Our target is a YhbY family RNA-binding protein from Thermoplasmata, or possibly one domain of it. The site we are looking at is a largely helical surface with neighbouring loops and a stretch of strand, where charged and hydrophobic side chains lie close together.

Here is the target sequence: MNKKTIKNIKGRAQPLEPSIHIGKEGITENIVAEVSKQLKKHKIVKVRLLQNMEMDRREAGVRLAEAADAIMIEVRGRTVVLAKK

The binder is an antibody Fv, and it starts out as: VH: QVQLVQSGGEVKKPGASVKVSCKASGYFYYLASASWVRQAPGQGLEWMGWIKLVFNNVKYAQKVQGRVSMTIDTHTSTANMELRSLRSDDTAVYYCAKLRPTHVRHLTSWSIEVWGQGTTVTVSS VL: DVVMTQSPLSLPVTLGQPASISCRSSQSLVDSEGDNLLSWFQQRPGQSPRRLIYKASNRASGVPDRFSGSGSGTDFTLKISRVEAEDVGVYYCMQSFQVPLTFGGGTKVEIK

The predicted pose of the binder on its target:
């Protein structure tokens, strides 16, 4: 994926509301499956990392992206933007 | 494209340990899983094990069980494999490889997507 | 462990001619989704392996269309429609159906 495509995805993601929330239980198989389902349908998903999620935000994004076979586009505050490959 | 760059070759004596590193690089790259595969001179490919961080899943091949440790540092995107109590038959090229899940519904099946350039480890007295 | 058996071990081919490599597994590689968990890798002389085919028949990105994979269950084939000089090397199949991951013994393709 090139820089121009990534910029485009970031712009499209900016107005999106997070559709998936990760809290105290962390990343689960059900969350990974839901991320993948939304990526198939929408190509982009915004994930909210709730305050009670203890894992480092970047590490959570990296683990989630790899498990969902996705590209991690950005980690911004407590949100992670993933894109379909 | 994700690129895997491994540490340089090493010569070791029997009984020593070796640590091979594998760094992922490229735009928007990350590393949260890795497999290690080795190839003795003139031989085929032998799977050594893998590490997948998402559910803290680590598996080692029976032949190296007890002598190997695999880790990943997500901040530096670096995988490390340490092989202890080296023997002459550990002489091989050691490859790291990035894993990819086969299906999102079955996170138990993972395959090899990208290979590093290899690290030659020679064990001789 | 799943045993992977490749044939032939050595495959001399004339430039421009087709090549066919067989891979057999000791058990079915079909998963619950109906996919065959079989990959093909190419290792050129002095180089690391590179992925050619995944899930038995899907060509990896950047792989020329002269490479194709087929087969199901326990019997798989890699074909090169017209061999080029750059196709010299050793080809390996690998199953990812279960741990440990296992490879075929390799097929050495060379130009005669």
């Amino acid at each position: 994926m090139n820089k121009k495509t990534i910029k485009n995805i970031k712009g499209r993601a900016q107005p999106l509301e997070p559709s998936i929330h990760i809290g105290k239980e962390g990343i689960t198989e059900n969350i990974v499956a839901e991320v993948s389902k939304q990526l198939k349908k929408h190509k982009i998903v915004k994930v909210r990392l709730l305050q009670n999620m203890e894992m480092d935000r970047r590490e959570a994004g990296v683990r989630l992206a790899e498990a969902a076979d996705a590209i991690m586009i950005e980690v911004r505050g407590r949100t992670v933007v993933l894109a379909k490959k | 494209q994700v690129q895997l760059v491994q540490s340089g070759g090493e010569v070791k004596k029997p009984g020593a340990s070796v640590k091979v590193s594998c760094k992922a690089s490229g735009y928007f790259y990350y590393l949260a899983s890795a497999s290690w595969v080795r190839q003795a001179p003139g031989q085929g490919l032998e799977w050594m094990g893998w590490i997948k961080l998402v559910f803290n899943n680590v598996k080692y091949a029976q032949k190296v069980q007890g002598r190997v440790s695999m880790t990943i540092d997500t901040h530096t995107s670096t995988a490390n494999m340490e092989l202890r109590s080296l023997r002459s038959d550990d002489t091989a090229v050691y490859y790291c490889a990035k894993l990819r899940p086969t299906h999102v519904r079955h996170l138990t099946s993972w395959s090899i997507e990208v290979w590093g350039q290899g690290t030659t480890v020679t064990v001789s007295s | 462990d799943v045993v992977m058996t490749q044939s032939p071990l050595s495959l001399p081919v004339t430039l421009g001619q087709p090549a066919s490599i067989s891979c057999r597994s000791s058990q079915s590689l079909v998963d619950s989704e109906g996919d065959n968990l079989l990959s093909w890798f190419q290792q050129r002389p002095g180089q690391s392996p590179r992925r050619l085919i995944y899930k038995a028949s899907n060509r990896a990105s950047g792989v020329p269309d002269r490479f194709s994979g087929s087969g199901s269950g326990t019997d798989f084939t890699l074909k090169i429609s017209r061999v080029e000089a750059e196709d010299v090397g050793v080809y390996y199949c690998m199953q990812s159906f279960q741990v440990p991951l296992t490879f075929g013994g390799g097929t050495k393709v060379e130009i005669k």

I will mark binder residues HC for heavy chain or LC for light chain, numbered sequentially along each chain; unmarked residues belong to the target. Every structure and outcome here is a computer prediction, and none has been tested experimentally. Each round is compared with the best design so far, which I call the working design.

We begin with HC A32V, in CDR-H1. HC Ala32 rests against Val62 and Glu66, and its backbone hydrogen-bonds to Glu66. The variant scores far below the starting design, which we keep. No reliable complex emerges, but a branched side chain may be too bulky this close to the helix.

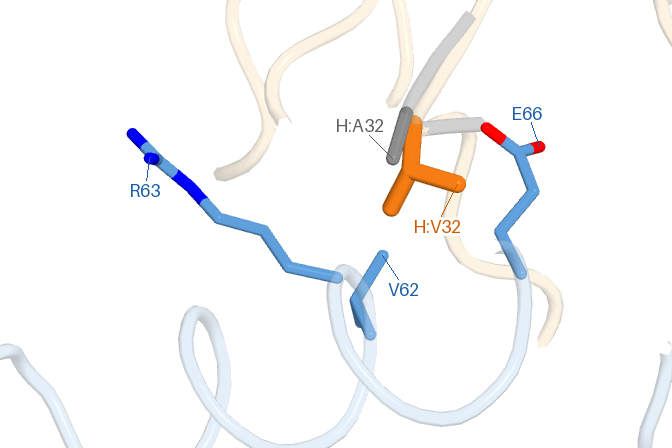
HC A32V overlaid on the earlier pose near Val62, Arg63 and Glu66, with the old side chain gray, the new one orange and target residues blue. Only one of the repeated predictions is pictured each time, with dashes for its possible hydrogen bonds; the discussion ignores those that don't recur across predictions.

Round two tries LC D31L, at a CDR-L1 aspartate with no persistent target contact. It is predicted to bind more tightly and becomes the working design. The leucine also stays clear of the target, while HC Leu107 gains contact with Glu29 and HC Trp110 with Ala67. Any effect seems indirect, perhaps from removing a negative charge that faces an acidic site.

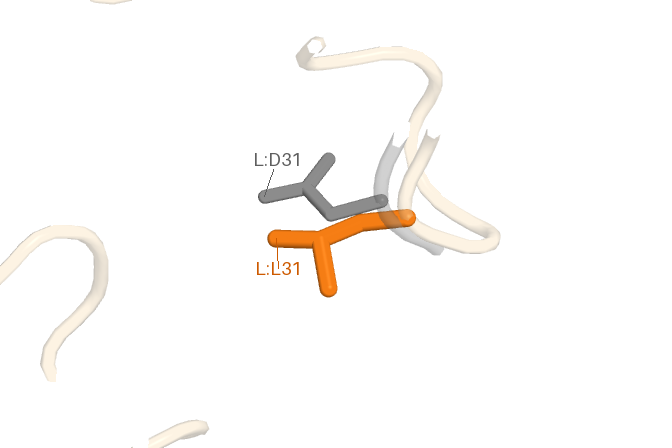
LC D31L, with no target residue near enough to draw.

Next come HC K98N and R100W, in CDR-H3. HC Lys98 forms a salt bridge with Glu66, and HC Arg100 with Asp69, though both lie near the positive Lys85. This pair scores far below the working design and is dropped. The model cannot place it convincingly. Losing both salt bridges probably outweighs any relief from Lys85, though we cannot separate the substitutions.

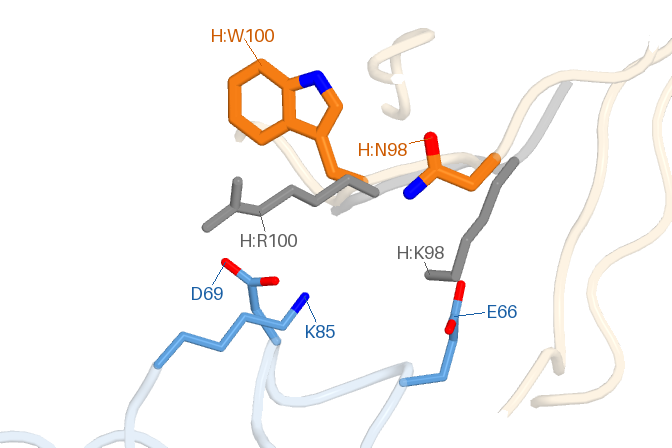
HC K98N and R100W beside Glu66, Asp69 and Lys85.

Round four combines HC Y30N and L31F. HC Tyr30 lies against Val62, Ala65, Glu66 and Met72 and hydrogen-bonds to the Ala70 backbone; HC Leu31 only grazes Val62 and Glu66. The result scores above the working design, so both go forward. The asparagine keeps Ala65 and hydrogen-bonds to the backbone at Ala70 and Met72, the phenylalanine remains peripheral, and HC Ser33 settles against Glu66. A compact amide may suit that exposed backbone, but the credit belongs to the pair.

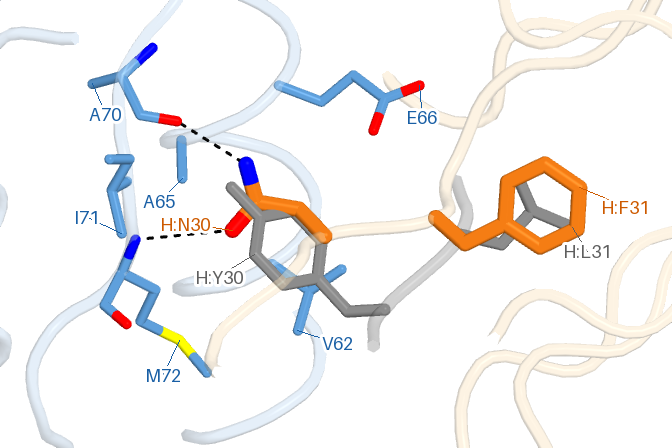
HC Y30N and L31F near Val62, Ala65, Glu66, Ala70 and Met72.

Now consider HC H106N, at a CDR-H3 histidine that has no lasting hold on the target. Predicted binding is essentially unchanged, and we keep the histidine. The asparagine finds no partner either, which suggests this position contributes little.

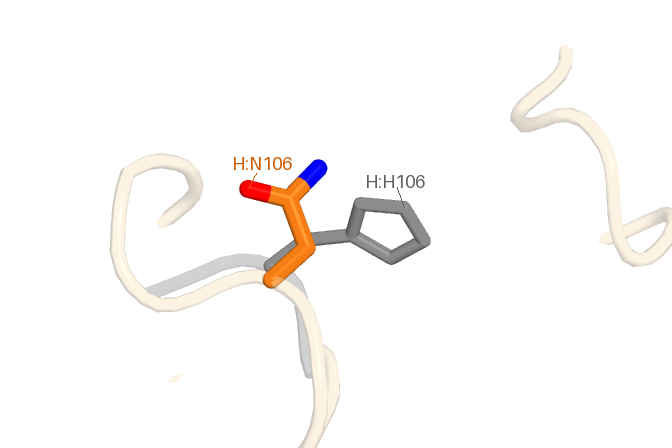
HC H106N, with no target residue within drawing range.

Round six brings HC T108I, HC S109Y and LC D35N, none of whose original residues consistently touches the target. Together they are predicted to bind more tightly, and all are adopted. Only HC Ile108 reaches the target, at Val32. Nearby, HC His103 gains Val32, HC Pro101 gains Ala67 and HC Val54 gains Arg63, while HC Val104 lets go of Ser36, and HC Leu107 of Glu29 and Val32. CDR-H3 appears to reseat itself over the hydrophobic patch, though no single substitution can claim the benefit.

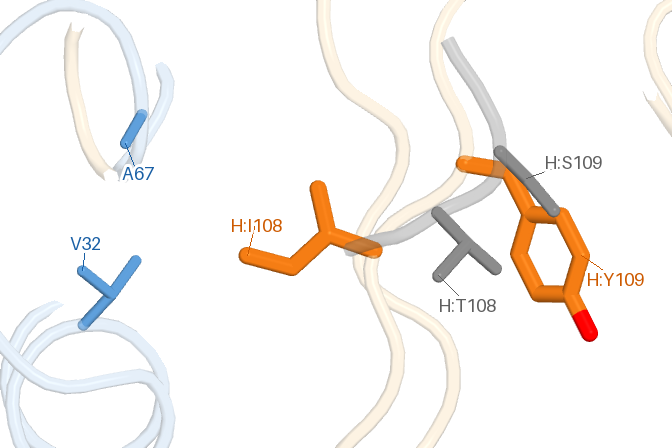
HC T108I and S109Y near Val32 and Ala67, with the old binder laid onto the new pose.

We turn to HC P101E. The proline sits against Ala67 and Asp69. With glutamate, the score falls far below that of the working design, so proline stays. There is no dependable pose to inspect. Plausibly the loop loses a useful constraint on its backbone, and an acid beside Asp69 adds repulsion.

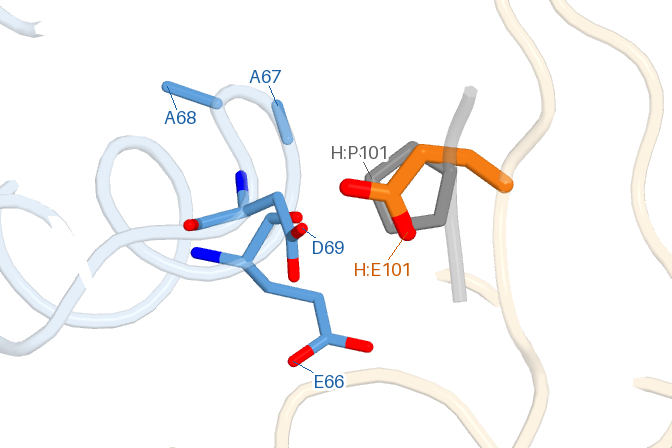
HC P101E alongside Glu66, Ala67, Ala68 and Asp69.

Round eight makes HC L53N, F55Y and R100E. In CDR-H2, HC Leu53 leans on Arg63 and hydrogen-bonds to it through the backbone, and HC Phe55 covers Ile27, Thr28, Glu29 and Val32. HC Arg100 pairs with Asp69. The variant is predicted to bind much more weakly and is set aside. Its placement is uncertain. Charge reversal opposite Asp69 is one suspect, and making CDR-H2 more polar is another.

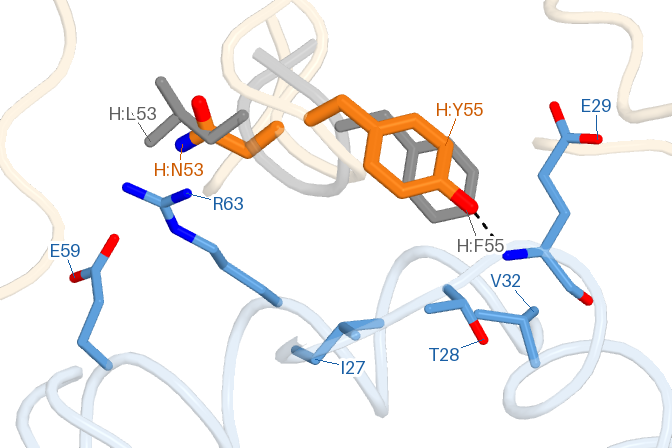
HC L53N and F55Y near Ile27, Thr28, Glu29, Val32 and Arg63.

Then we have HC V54D with H103F. HC Val54 touches Arg63 and Ala67, while HC His103 meets Val32 and Ser36 and hydrogen-bonds to the Ala67 backbone. These score far below the working design, which stands. No clear binding mode appears. Phenylalanine cannot supply that hydrogen bond, and aspartate may be costly to bury against Ala67, even with an arginine nearby.

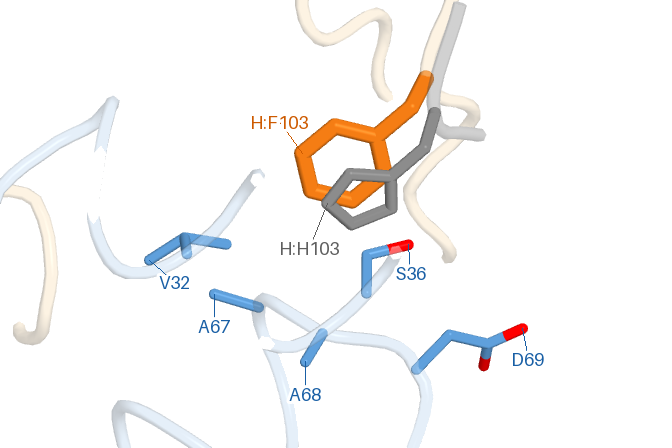
HC H103F overlaid on the earlier pose near Val32, Ser36 and Ala67.

Round ten introduces HC S33K, V54W and P101R. HC Ser33 hydrogen-bonds to Glu66 through both backbone and side chain; HC Val54 and Pro101 flank Ala67. Predicted binding is far weaker, and we keep none of them. The model finds no trustworthy arrangement. Positive charge might look attractive near these acids, but each replacement is much larger, so crowding is a reasonable guess.

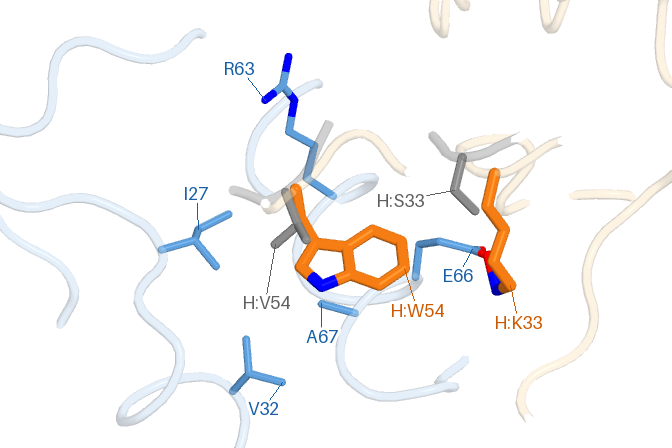
HC S33K and V54W near Val32, Arg63, Glu66 and Ala67.

HC P101I, on its own, revisits the proline that touches Ala67 and Asp69. It scores far below the working design and is discarded. Isoleucine keeps both contacts, yet HC His103 loses its packing with Val32 and Ser36, and HC Phe55 loses Ile27. Since an acidic and a hydrophobic replacement both fare badly, the proline probably matters for the shape it gives the loop.

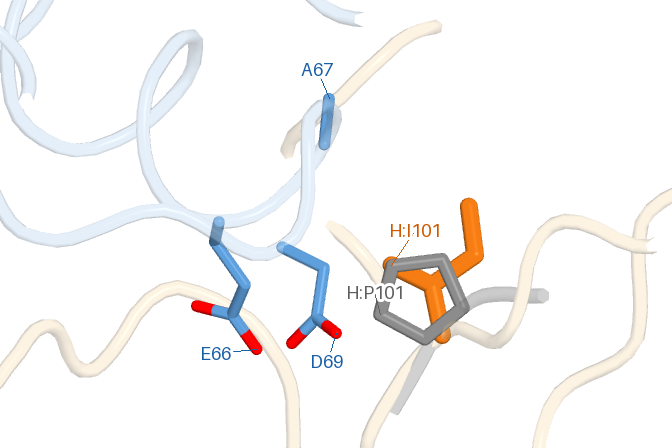
HC P101I next to Glu66, Ala67 and Asp69.

Round twelve pairs HC S33T with L53N, at the serine bonded to Glu66 and the leucine lying along Arg63. This design is predicted to bind far more weakly, so we move on without it. The hydrogen bonds survive, and threonine adds packing with Glu66. But asparagine no longer packs against Arg63, HC Phe55 loses Ile27, and HC Trp110 loses Glu66. Either the extra methyl or the missing leucine could be disturbing the fit.

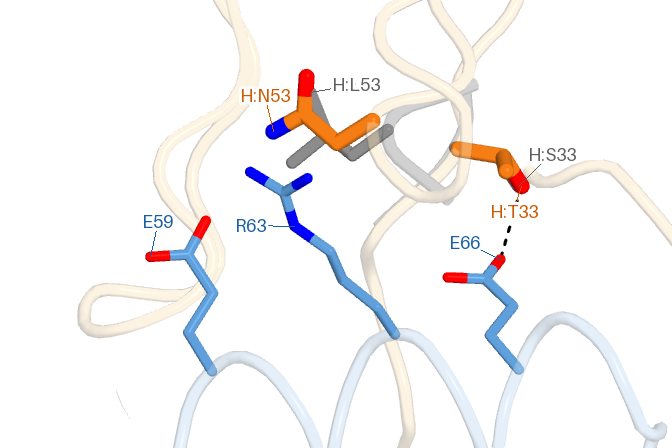
HC S33T and L53N near Glu59, Arg63 and Glu66.

HC A32V now returns on the current background, where the alanine touches Glu66 and bonds to it through its backbone. It scores far below the working design, and alanine remains. This time we can see a complex. Valine contacts Val62, Arg63 and Glu66, but Glu66 loses its backbone hydrogen bonds from HC positions 32 and 33 and its salt bridge with HC Lys98. The added bulk seems to pry that network apart.

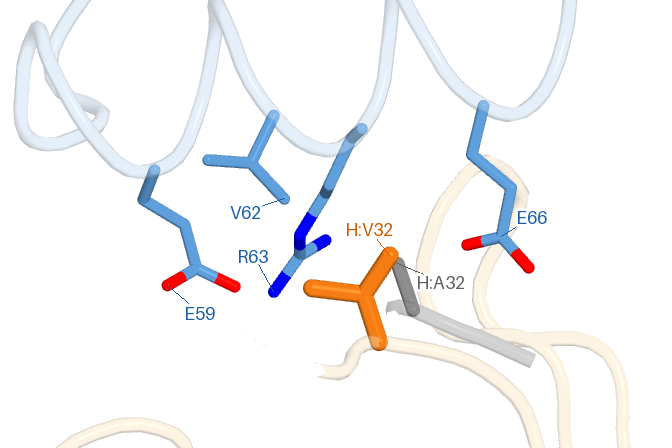
HC A32V beside Glu59, Val62, Arg63 and Glu66.

Round fourteen tests HC F31M and R100Y. The phenylalanine brushes Val62 and Glu66, and the arginine forms its salt bridge with Asp69. Much weaker binding is predicted, and neither is retained. Methionine stays marginal, and tyrosine touches Asp69 without pairing its charge. HC Tyr29 and Asn30 gain hydrogen bonds to Glu66 and Arg58 respectively, but Glu66 loses HC Lys98 and Trp110. The lost salt bridges are the likeliest cost.

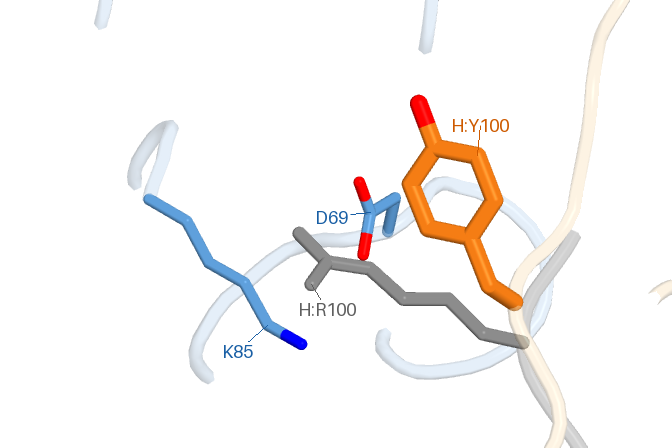
HC R100Y near Asp69 and Lys85.

Next are HC A32K, S33H and H103L. The alanine and serine hold Glu66, and the histidine spans Val32, Ser36 and the Ala67 backbone. The combination scores far below the working design and goes no further. With no credible pose, I can only infer that larger residues crowd Glu66, while leucine gives up the histidine's hydrogen bond.

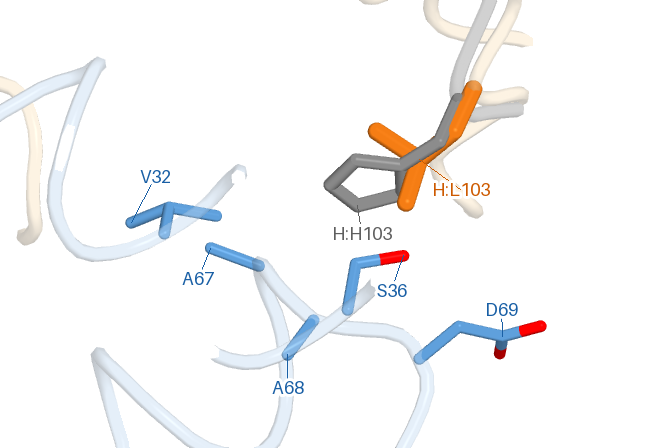
HC H103L overlaid on the earlier pose near Val32, Ser36 and Ala67.

Round sixteen applies HC F28I, N30S and I108L. HC Phe28 touches Met1 and Ile6, HC Asn30 meets Ala65 and bonds to the Ala70 backbone, and HC Ile108 touches Val32. The score is about level, so the working design is unchanged. HC Ile28 loses hold of the target, serine shifts to Val62 and Glu66, leucine just skims Val32 and Ala67, and HC Tyr29 picks up Ile71. These positions may be tolerant, or the gains and losses may cancel.

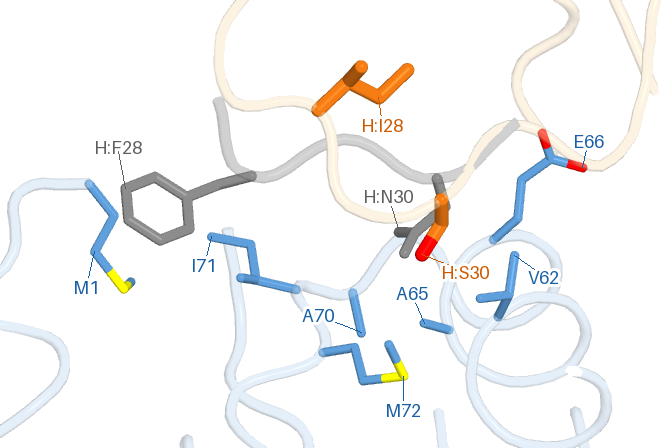
HC F28I and N30S near Met1, Val62, Ala65, Glu66 and Ala70.

The best design, then, is the one from round six, carrying HC Y30N, L31F, T108I and S109Y with LC D31L and D35N. It scores far above the start, and its interface is predicted with confidence.

Its sequence is: VH: QVQLVQSGGEVKKPGASVKVSCKASGYFYNFASASWVRQAPGQGLEWMGWIKLVFNNVKYAQKVQGRVSMTIDTHTSTANMELRSLRSDDTAVYYCAKLRPTHVRHLIYWSIEVWGQGTTVTVSS VL: DVVMTQSPLSLPVTLGQPASISCRSSQSLVLSEGNNLLSWFQQRPGQSPRRLIYKASNRASGVPDRFSGSGSGTDFTLKISRVEAEDVGVYYCMQSFQVPLTFGGGTKVEIK

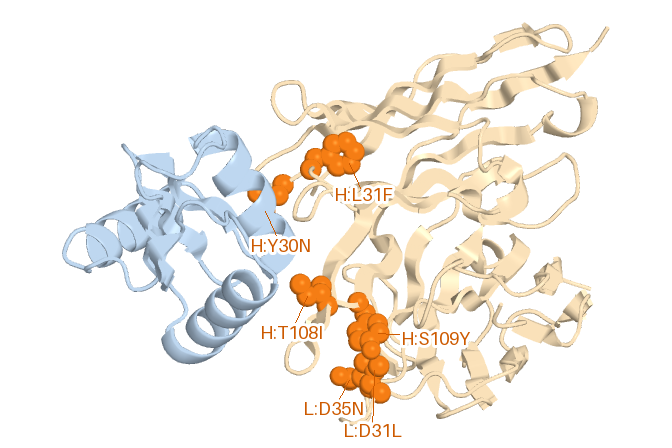
The whole final complex, target pale blue and binder pale orange, with side chains that differ from the start as orange spheres.

So what does this target want? The predictions favor a heavy-chain grip centred on Glu66, with small residues, HC Ala32 and Ser33, letting the backbone approach. They favor positive side chains at HC 98 and 100, opposite Glu66 and Asp69, and proline at HC 101. Around that polar core they favor nonpolar packing: HC Leu53 and Val54 along Arg63, HC Phe55 over Ile27 to Val32, and HC Trp110 against Glu66 and Ala67. HC His103 and Asn30 offer hydrogen bonds to the target's backbone, although several of these preferences rest on combined substitutions.

The modelled gains come from the edges of the site and from residues outside it, including sets that remove light-chain aspartates. What the predictions argue against is adding bulk beside Glu66, replacing the proline, giving up the salt bridges, or bringing acids up to Ala67 and Asp69.